The starting design is an antibody Fv that sits against the β-strands of the bacterial chaperone NapD. Every structure and every effect on binding described here comes from computation rather than experiment.

Target: MNISGVVVHTLPENAAALQEQIAALAGVEVHATQDDGRMVITIEDTPEIGPAETLMQVQNLPGVLSAAMIYNYCDE

Starting design: VH: EVKLDETGGGLVQPGRPMKLSCVASGFTLSEYIMNWVRQSPEKGLEWVAQIFRVDGESETYYSDSVKGRFTISRDDSKSSVYLQMNNLRVEDMGIYYCTGGKGDFVYWGQGTSVTVSS VL: DVVMTQTPLSLPVSLGDQASISCRSSQSFSSRLSKYTLRWYLQKPGQSPKVLIYKVSKLESGVPDRFSGSGSGTDFTLKISRVEAEDLGVYFCSQHLLFTGTFGGGTKLEIK

Predicted structure:
């Protein structure tokens, strides 16, 4: 099972709405935001999909400028 | 063996700048998340600044107490991390550690002492 | 902001005693994420902090098995089954994920 630390860049004016959309994705938690529209999230694998597929869903949300995996931890 | 070696500390008057350096060996600097953490008797351990790479670009983050005054930077060719501290205040004094890992504070330098006194 | 609260601030012991140090986080992470982020450090006099325990309960290489860690959610504990002189110093807990998180205020383990 994997958990990944991900940095998401958004425009500041979009950040609150995107934070809600991102947090609604299965296996995703939002941990911190910055006033300039940066966010730190974690993505865990689920029984249905892996972290790479979830990362692509985040990357494809309208208003997300970029999302990149910075840290990955594989447990078990 | 991973090693972090901080230099650049000393005595400085309030309002003056100071630059700290941290030379890393035993790992590839660009693969790690690097931090400055400072320690004082009054505040204990306090995270100051962080730098890591995303897609060839550096991402930098600062605590609110230093934002706008301090700049963290890196030079991968010298395997070094820097902390430029401008407009130093008495509350900035303490021991400054270069520390990092892959999302944690596993490796620590010996620290360099910063004394801010008039 | 996450605040890490350690108790006690000072823990006087005799050598051979059992010691227990508590750390409480102001915010709860998932149990898996707590595992990745919660660490304990020991700082001996004149030295920098060194990691003792990572993932709540895993001992760093070279750390004796008289140390143990436990906890979940917001409450975490470090225990020493039989304190030795080399164990004296200041213990810090920490919970960090990138730029989010902080250190506890420290617990000084010292001789009565």
């Amino acid at each position: 099972m994997n958990i990944s630390g991900v940095v998401v860049h958004t425009l500041p004016e979009n950040a609150a709405a995107l934070q809600e959309q991102i947090a609604a994705l299965a296996g995703v938690e939002v941990h911190a935001t910055q006033d300039d529209g940066r966010m730190v999230i974690t993505i865990e694998d689920t029984p249905e999909i892996g972290p790479a597929e979830t990362l692509m869903q985040v990357q494809n949300l309208p208003g997300v400028l970029s999302a990149a995996m910075i840290y990955n931890y594989c447990d078990e | 063996e991973v090693k972090l070696d901080e230099t650049g500390g000393g005595l400085v008057q309030p309002g003056r700048p100071m630059k700290l350096s941290c030379v890393a060996s035993g790992f590839t600097l660009s693969e790690y998340i690097m931090n400055w953490v400072r320690q004082s008797p009054e505040k204990g351990l306090e995270w100051v600044a962080q730098i890591f790479r995303v897609d060839g670009e550096s991402e930098t983050y600062y605590s609110d107490s230093v934002k706008g005054r301090f700049t963290i930077s890196r030079d991968d060719s010298k395997s070094s991390v820097y902390l430029q501290m401008n407009n130093l205040r008495v509350e900035d004094m303490g021991i400054y550690y270069c520390t990092g890992g892959k999302g944690d504070f596993v490796y620590w330098g010996q620290g360099t002492s910063v004394t801010v006194s008039s | 902001d996450v605040v890490m609260t350690q108790t006690p601030l000072s823990l006087p012991v005799s050598l051979g005693d059992q010691a227990s140090i508590s750390c409480r986080s102001s915010q709860s992470f998932s149990s898996r994420l707590s595992k990745y982020t919660l660490r304990w450090y020991l700082q001996k006099p004149g030295q920098s902090p060194k990691v003792l325990i990572y993932k709540v309960s895993k001992l760093e290489s070279g750390v004796p098995d008289r140390f143990s860690g436990s906890g979940s959610g917001t409450d975490f504990t470090l225990k020493i089954s039989r304190v030795e002189a080399e164990d004296l110093g200041v213990y810090f807990c920490s919970q960090h994920l990138l730029f989010t998180g902080t250190f506890g205020g420290g617990t000084k383990l010292e001789i009565k």

Numbering runs sequentially along each chain. Heavy-chain I33, F52 and V54 gather around target I70, while heavy-chain E59 hydrogen-bonds to target H9 and forms a salt bridge with target R38. Light-chain CDR-L3 covers target H31, A32 and V40. CDR-L1 lies over target M1, I3 and Y73, pairing its basic side chains with target E44, D45 and D75. This design is the first running best.

## Variant 1

Heavy-chain F52D+K102T is combined with light-chain L33P. Heavy-chain F52 rests on target V7 and I70, heavy-chain K102 grazes target Y71, and light-chain L33 contacts target I3, H31 and T42. The combination is computed to be strongly unfavorable, and no reliable pose emerges. A charge on a nonpolar patch or a proline constraining the loop could be responsible.

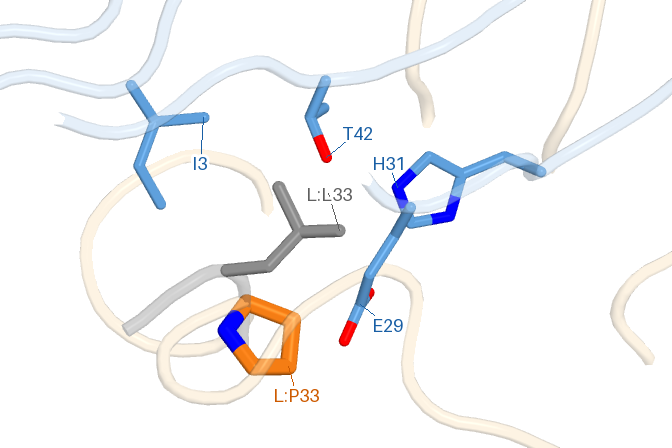
Light-chain L33P near target I3, E29, H31 and T42, with the old side chain gray, the new one orange and target residues blue. Here and below, any dashes link polar atoms that lie close in one sampled model; the text follows the consensus of the predictions, so the two can differ.

## Variant 2

Heavy-chain R53T, at a position with no lasting contact, accompanies light-chain R32K+L33I. Light-chain R32 touches target M1 and pairs with target E44 and D45, while the neighboring leucine covers target I3, H31 and T42. Predicted binding is essentially unchanged, so the running best stays. The lysine keeps the salt bridge to target E44, and the isoleucine shifts to target E29 and H31. Conserving charge and nonpolar bulk may explain the tolerance.

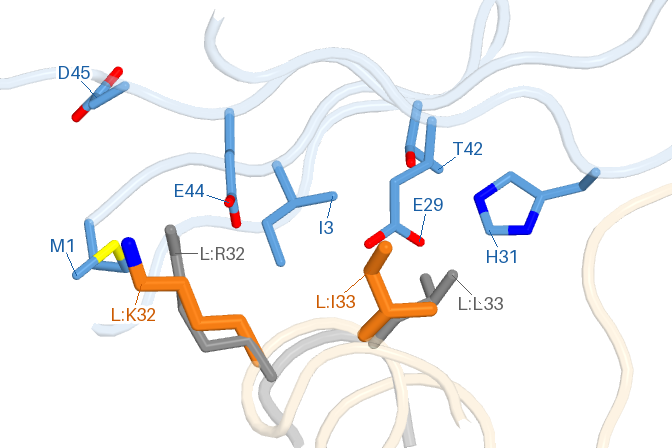
Light-chain R32K+L33I with target M1, I3, E29, H31, T42, E44 and D45.

## Variant 3

Heavy-chain I33P+F52S replaces two residues lying against target I70, and light-chain F29Y alters one that brushes target H31. The set is predicted to impair binding and is dropped. Its pose is too uncertain to assign contacts, though reduced nonpolar cover over target I70 is a plausible cause.

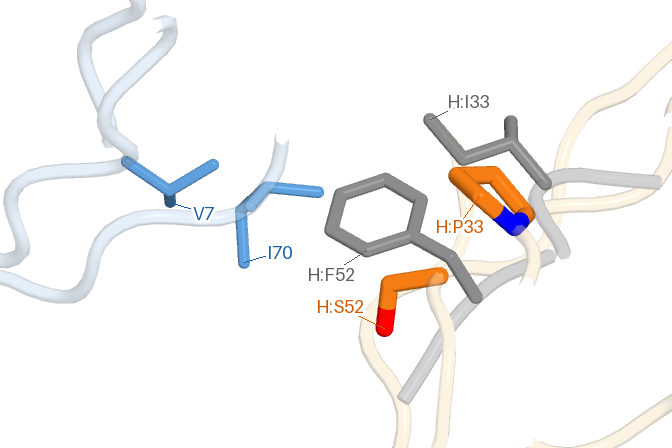
Heavy-chain I33P+F52S, laid onto the earlier design's pose, with target V7 and I70.

## Variant 4

Light-chain L98F enlarges a side chain touching target V40 and I70. The mutation is computed to be neutral and is not kept. The ring retains both partners and adds target G5 and Y71, so extra contacts alone need not improve a prediction.

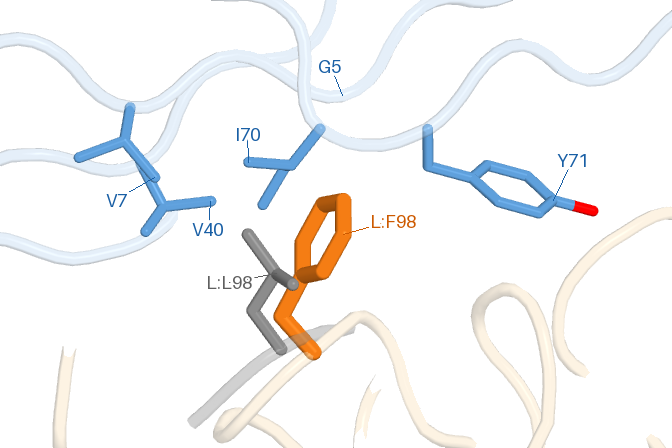
Light-chain L98F among target G5, V7, V40, I70 and Y71.

## Variant 5

Light-chain Y36Q removes a ring that lies on target I3, Y73 and D75. No clear change in binding is predicted, and the tyrosine stays. Glutamine still meets target Y73 and hydrogen-bonds to target D75, perhaps offsetting the lost packing against target I3.

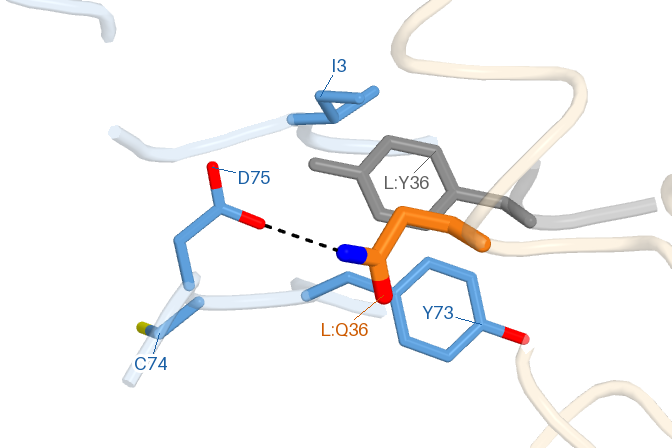
Light-chain Y36Q beside target I3, Y73, C74 and D75.

## Variant 6

Light-chain S30R lengthens a residue that only just reaches target E29 and E44. The computed effect is neutral, leaving the running best in place. The arginine hydrogen-bonds to the backbone of target V28 and forms no salt bridge with either acid.

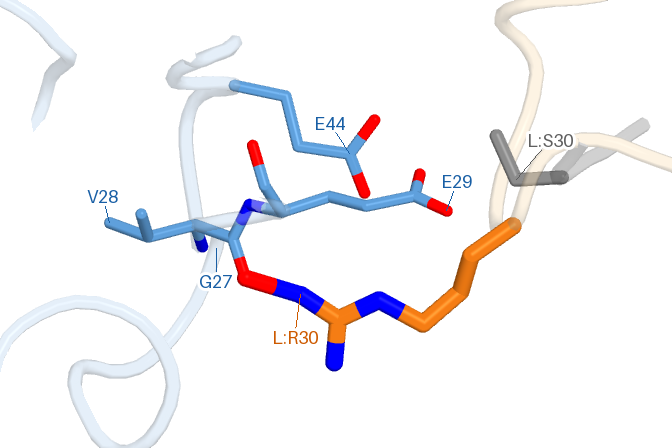
Light-chain S30R with target G27, V28, E29 and E44.

## Variant 7

Heavy-chain V106D joins light-chain Y36L+T100L. The valine has no stable target contact, the tyrosine rests on target I3, Y73 and D75, and the threonine skims target A32. Together they are predicted to improve binding, and this becomes the running best.

Light-chain L36 keeps the tyrosine's partners, light-chain L100 settles against target H31 and A32, and heavy-chain D106 remains unengaged. Elsewhere, light-chain R32 reaches target I3, light-chain T37 meets target Y73, and light-chain K55 hydrogen-bonds to the backbone of target C74. Broader nonpolar packing probably helps, but no single mutation can be credited.

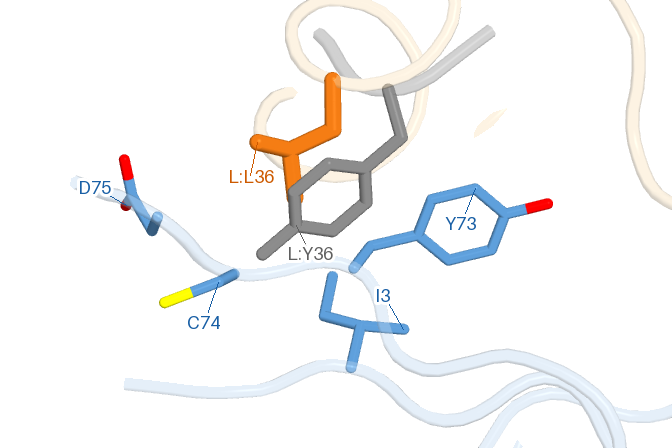
Light-chain Y36L with target I3, Y73, C74 and D75.

## Variant 8

Light-chain T37L changes the threonine now lying against target Y73. It is computed to be favorable and is carried forward. The leucine only grazes target Y73, and light-chain L33 loses a contact with that ring, so the contacts do not explain the gain.

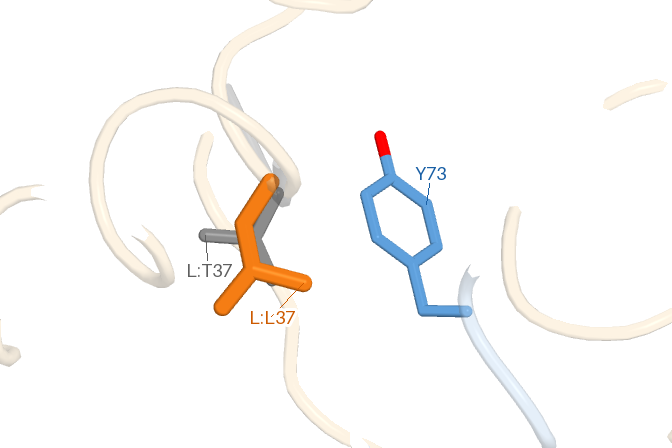
Light-chain T37L next to target Y73.

## Variant 9

Heavy-chain E59I is paired with light-chain K55E+F99L. The glutamate engages target H9 and R38, the lysine bonds to the backbone of target C74, and the phenylalanine covers target A32, Q34 and V40. These mutations are predicted to impair binding severely and are discarded.

Heavy-chain I59 hardly reaches target R38, which also loses its hydrogen bond to the backbone of heavy-chain T60. Light-chain E55 turns to target Y73, and light-chain L99 gives up target A32. Dismantling the polar network around target R38 is a likely contributor.

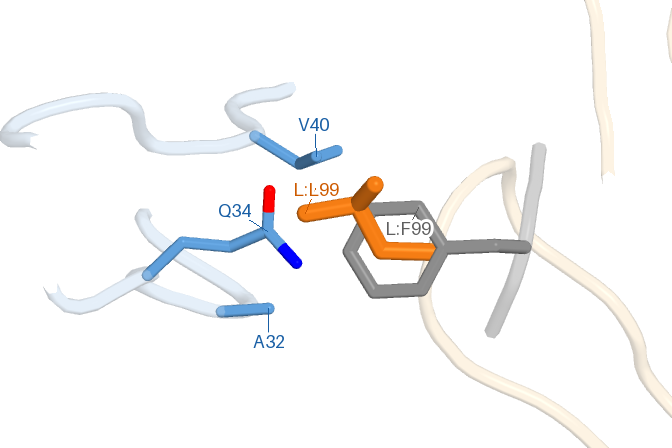
Light-chain F99L with target A32, Q34 and V40.

## Variant 10

Light-chain L33G deletes a side chain that now contacts target I3 and T42. The change is computed to be unfavorable, so leucine remains. Glycine makes a backbone hydrogen bond to target E44, but light-chain R32 also comes away from target I3. The new bond apparently cannot make up for lost packing or a more flexible loop.

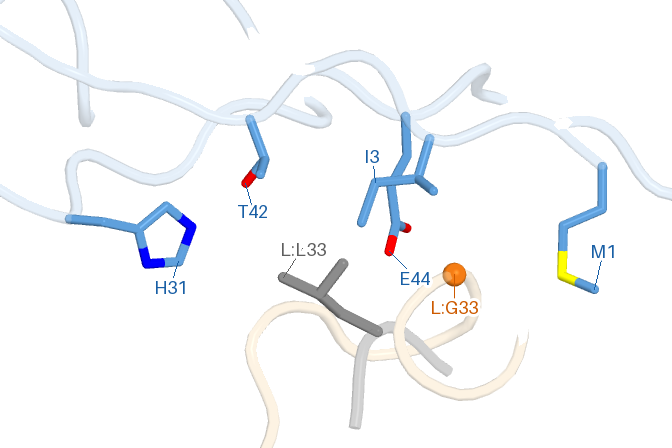
Light-chain L33G with target M1, I3, H31, T42 and E44.

## Variant 11

Light-chain S30R+L33A+L36F alters the serine near target E29 and E44 and two leucines that share target I3. The variant is predicted to impair binding and is set aside. The arginine contacts target E29 and the phenylalanine adds target M1, but the alanine scarcely reaches target I3 or T42. As with glycine, a small residue at light-chain position 33 may be the liability.

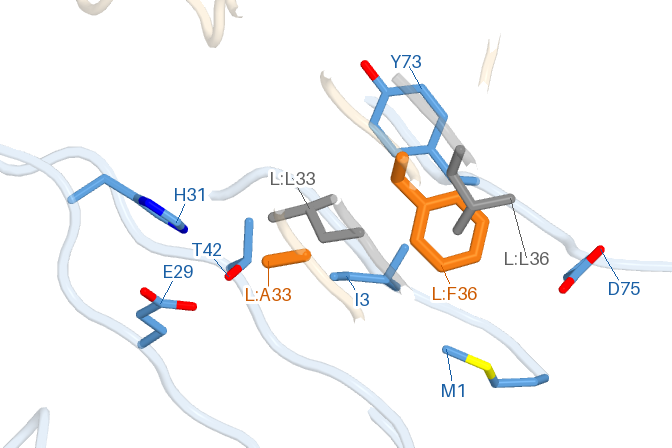
Light-chain L33A+L36F with target M1, I3, T42, Y73 and D75.

## Variant 12

Heavy-chain D104S comes with light-chain F29Y+R32L. The aspartate has no persistent contact, the phenylalanine leans on target H31, and the arginine touches target M1 and I3 while pairing with target E44. The combination is computed to be favorable and takes over as the running best.

Heavy-chain S104 stays unengaged, and light-chain Y29 keeps target H31. Light-chain L32 gives up the salt bridge and lies against target M1, I3 and D75. New polar links join the heavy-chain K102 backbone to target Y71, light-chain S30 to target E44, and light-chain K35 to target D75. Leucine may suit this partly nonpolar spot while its neighbors satisfy the acids, although its effect is not isolated.

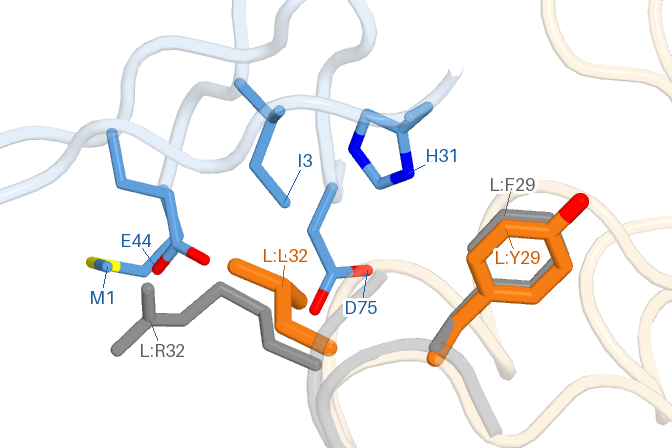
Light-chain F29Y+R32L with target M1, I3, H31, E44 and D75.

## Variant 13

In light-chain L33I+L36N+F99Y, both leucines start on target I3, the second also on target Y73 and D75, and the phenylalanine on target Q34 and V40. The set is predicted to impair binding greatly and is not adopted. The isoleucine holds target I3 and the tyrosine hydrogen-bonds to target Q34, but the asparagine retains only target Y73. Heavy-chain K102 also loses target Y71. These losses may act together, since polar glutamine alone is tolerated at light-chain position 36 in the starting design.

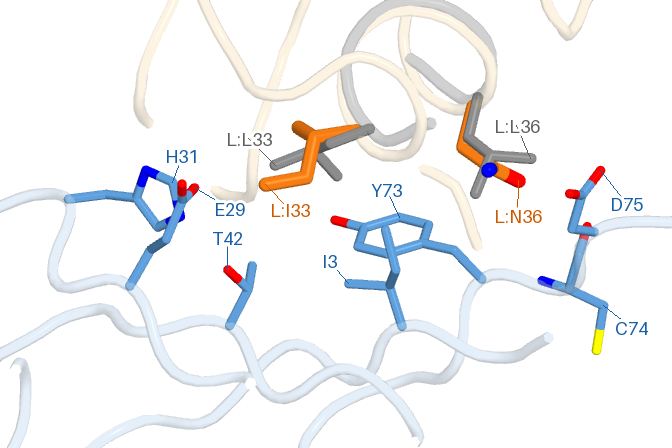
Light-chain L33I+L36N with target I3, H31, T42, Y73 and D75.

## Variant 14

Light-chain L36W+L97N+L100Q replaces the leucine on target I3, Y73 and D75, plus two that together span target H31, A32, V40, T42 and Y73. The result is computed to be highly unfavorable, and all three leucines stay. Tryptophan touches only target Y73, asparagine only target H31, and glutamine nothing consistently. Stripping nonpolar cover from the strands probably contributes, as may the renewed separation of heavy-chain K102 from target Y71.

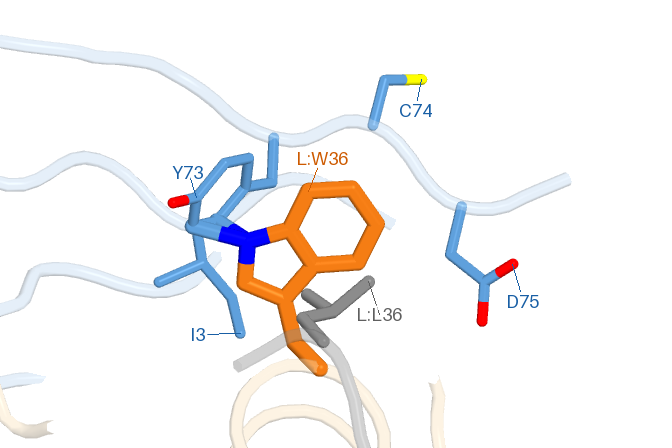
Light-chain L36W with target I3, Y73, C74 and D75.

## Variant 15

Heavy-chain F52L changes the ring on target V7 and I70, while light-chain L32I+L36P changes two leucines sharing target I3 and D75. The mutations are predicted to impair binding sharply, and the running best stands. Heavy-chain L52 loses target V7, light-chain I32 loses target D75, and light-chain P36 keeps only target Y73. Hydrogen bonds to target Y71 and E44 also vanish, suggesting a looser fit across both chains.

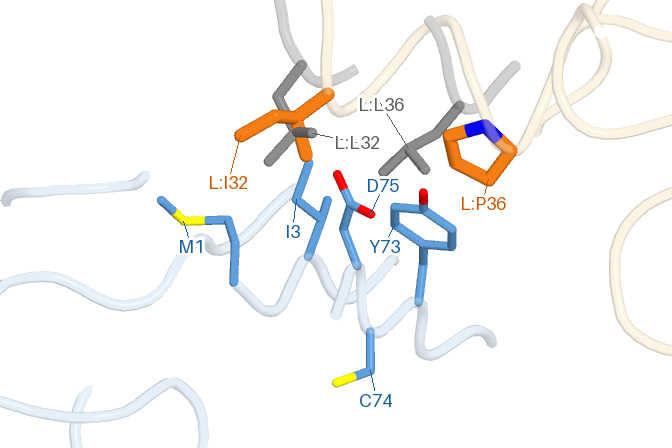
Light-chain L32I+L36P with target M1, I3, Y73, C74 and D75.

## The final design

Variant 12 is the overall best, carrying heavy-chain D104S+V106D and light-chain F29Y+R32L+Y36L+T37L+T100L. It is predicted to bind far better than the starting design, with moderate confidence in the modelled interface.

Final design: VH: EVKLDETGGGLVQPGRPMKLSCVASGFTLSEYIMNWVRQSPEKGLEWVAQIFRVDGESETYYSDSVKGRFTISRDDSKSSVYLQMNNLRVEDMGIYYCTGGKGSFDYWGQGTSVTVSS VL: DVVMTQTPLSLPVSLGDQASISCRSSQSYSSLLSKLLLRWYLQKPGQSPKVLIYKVSKLESGVPDRFSGSGSGTDFTLKISRVEAEDLGVYFCSQHLLFLGTFGGGTKLEIK

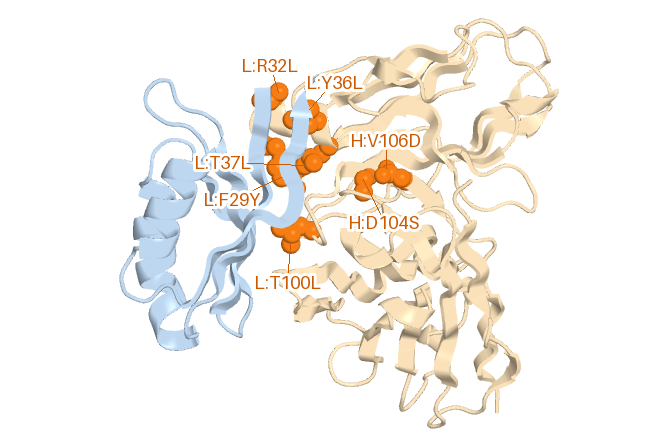
The final complex, with NapD pale blue, the Fv pale orange and side chains that differ from the start as orange spheres.

## What NapD wants from a binder

The predictions favor broad nonpolar cover of the strands, largely by leucines. Light-chain L32, L33 and L36 surround target I3, light-chain L97 and L100 cover target H31 and V40, and leucine is preferred to threonine at light-chain position 37. Heavy-chain F52 supplies a ring over target V7 and I70, as light-chain F99 does over target Q34 and V40. Polar partners complete the fit, notably heavy-chain E59 for target H9 and R38, light-chain K35 for target D75, and light-chain K55 for the target C74 backbone.

The clearest thing to avoid is losing the side chain at light-chain position 33. With less certainty, because the mutations come in groups, the predictions also disfavor prolines at contact positions, polar replacements for light-chain L97 and L100, and the loss of heavy-chain F52 or E59.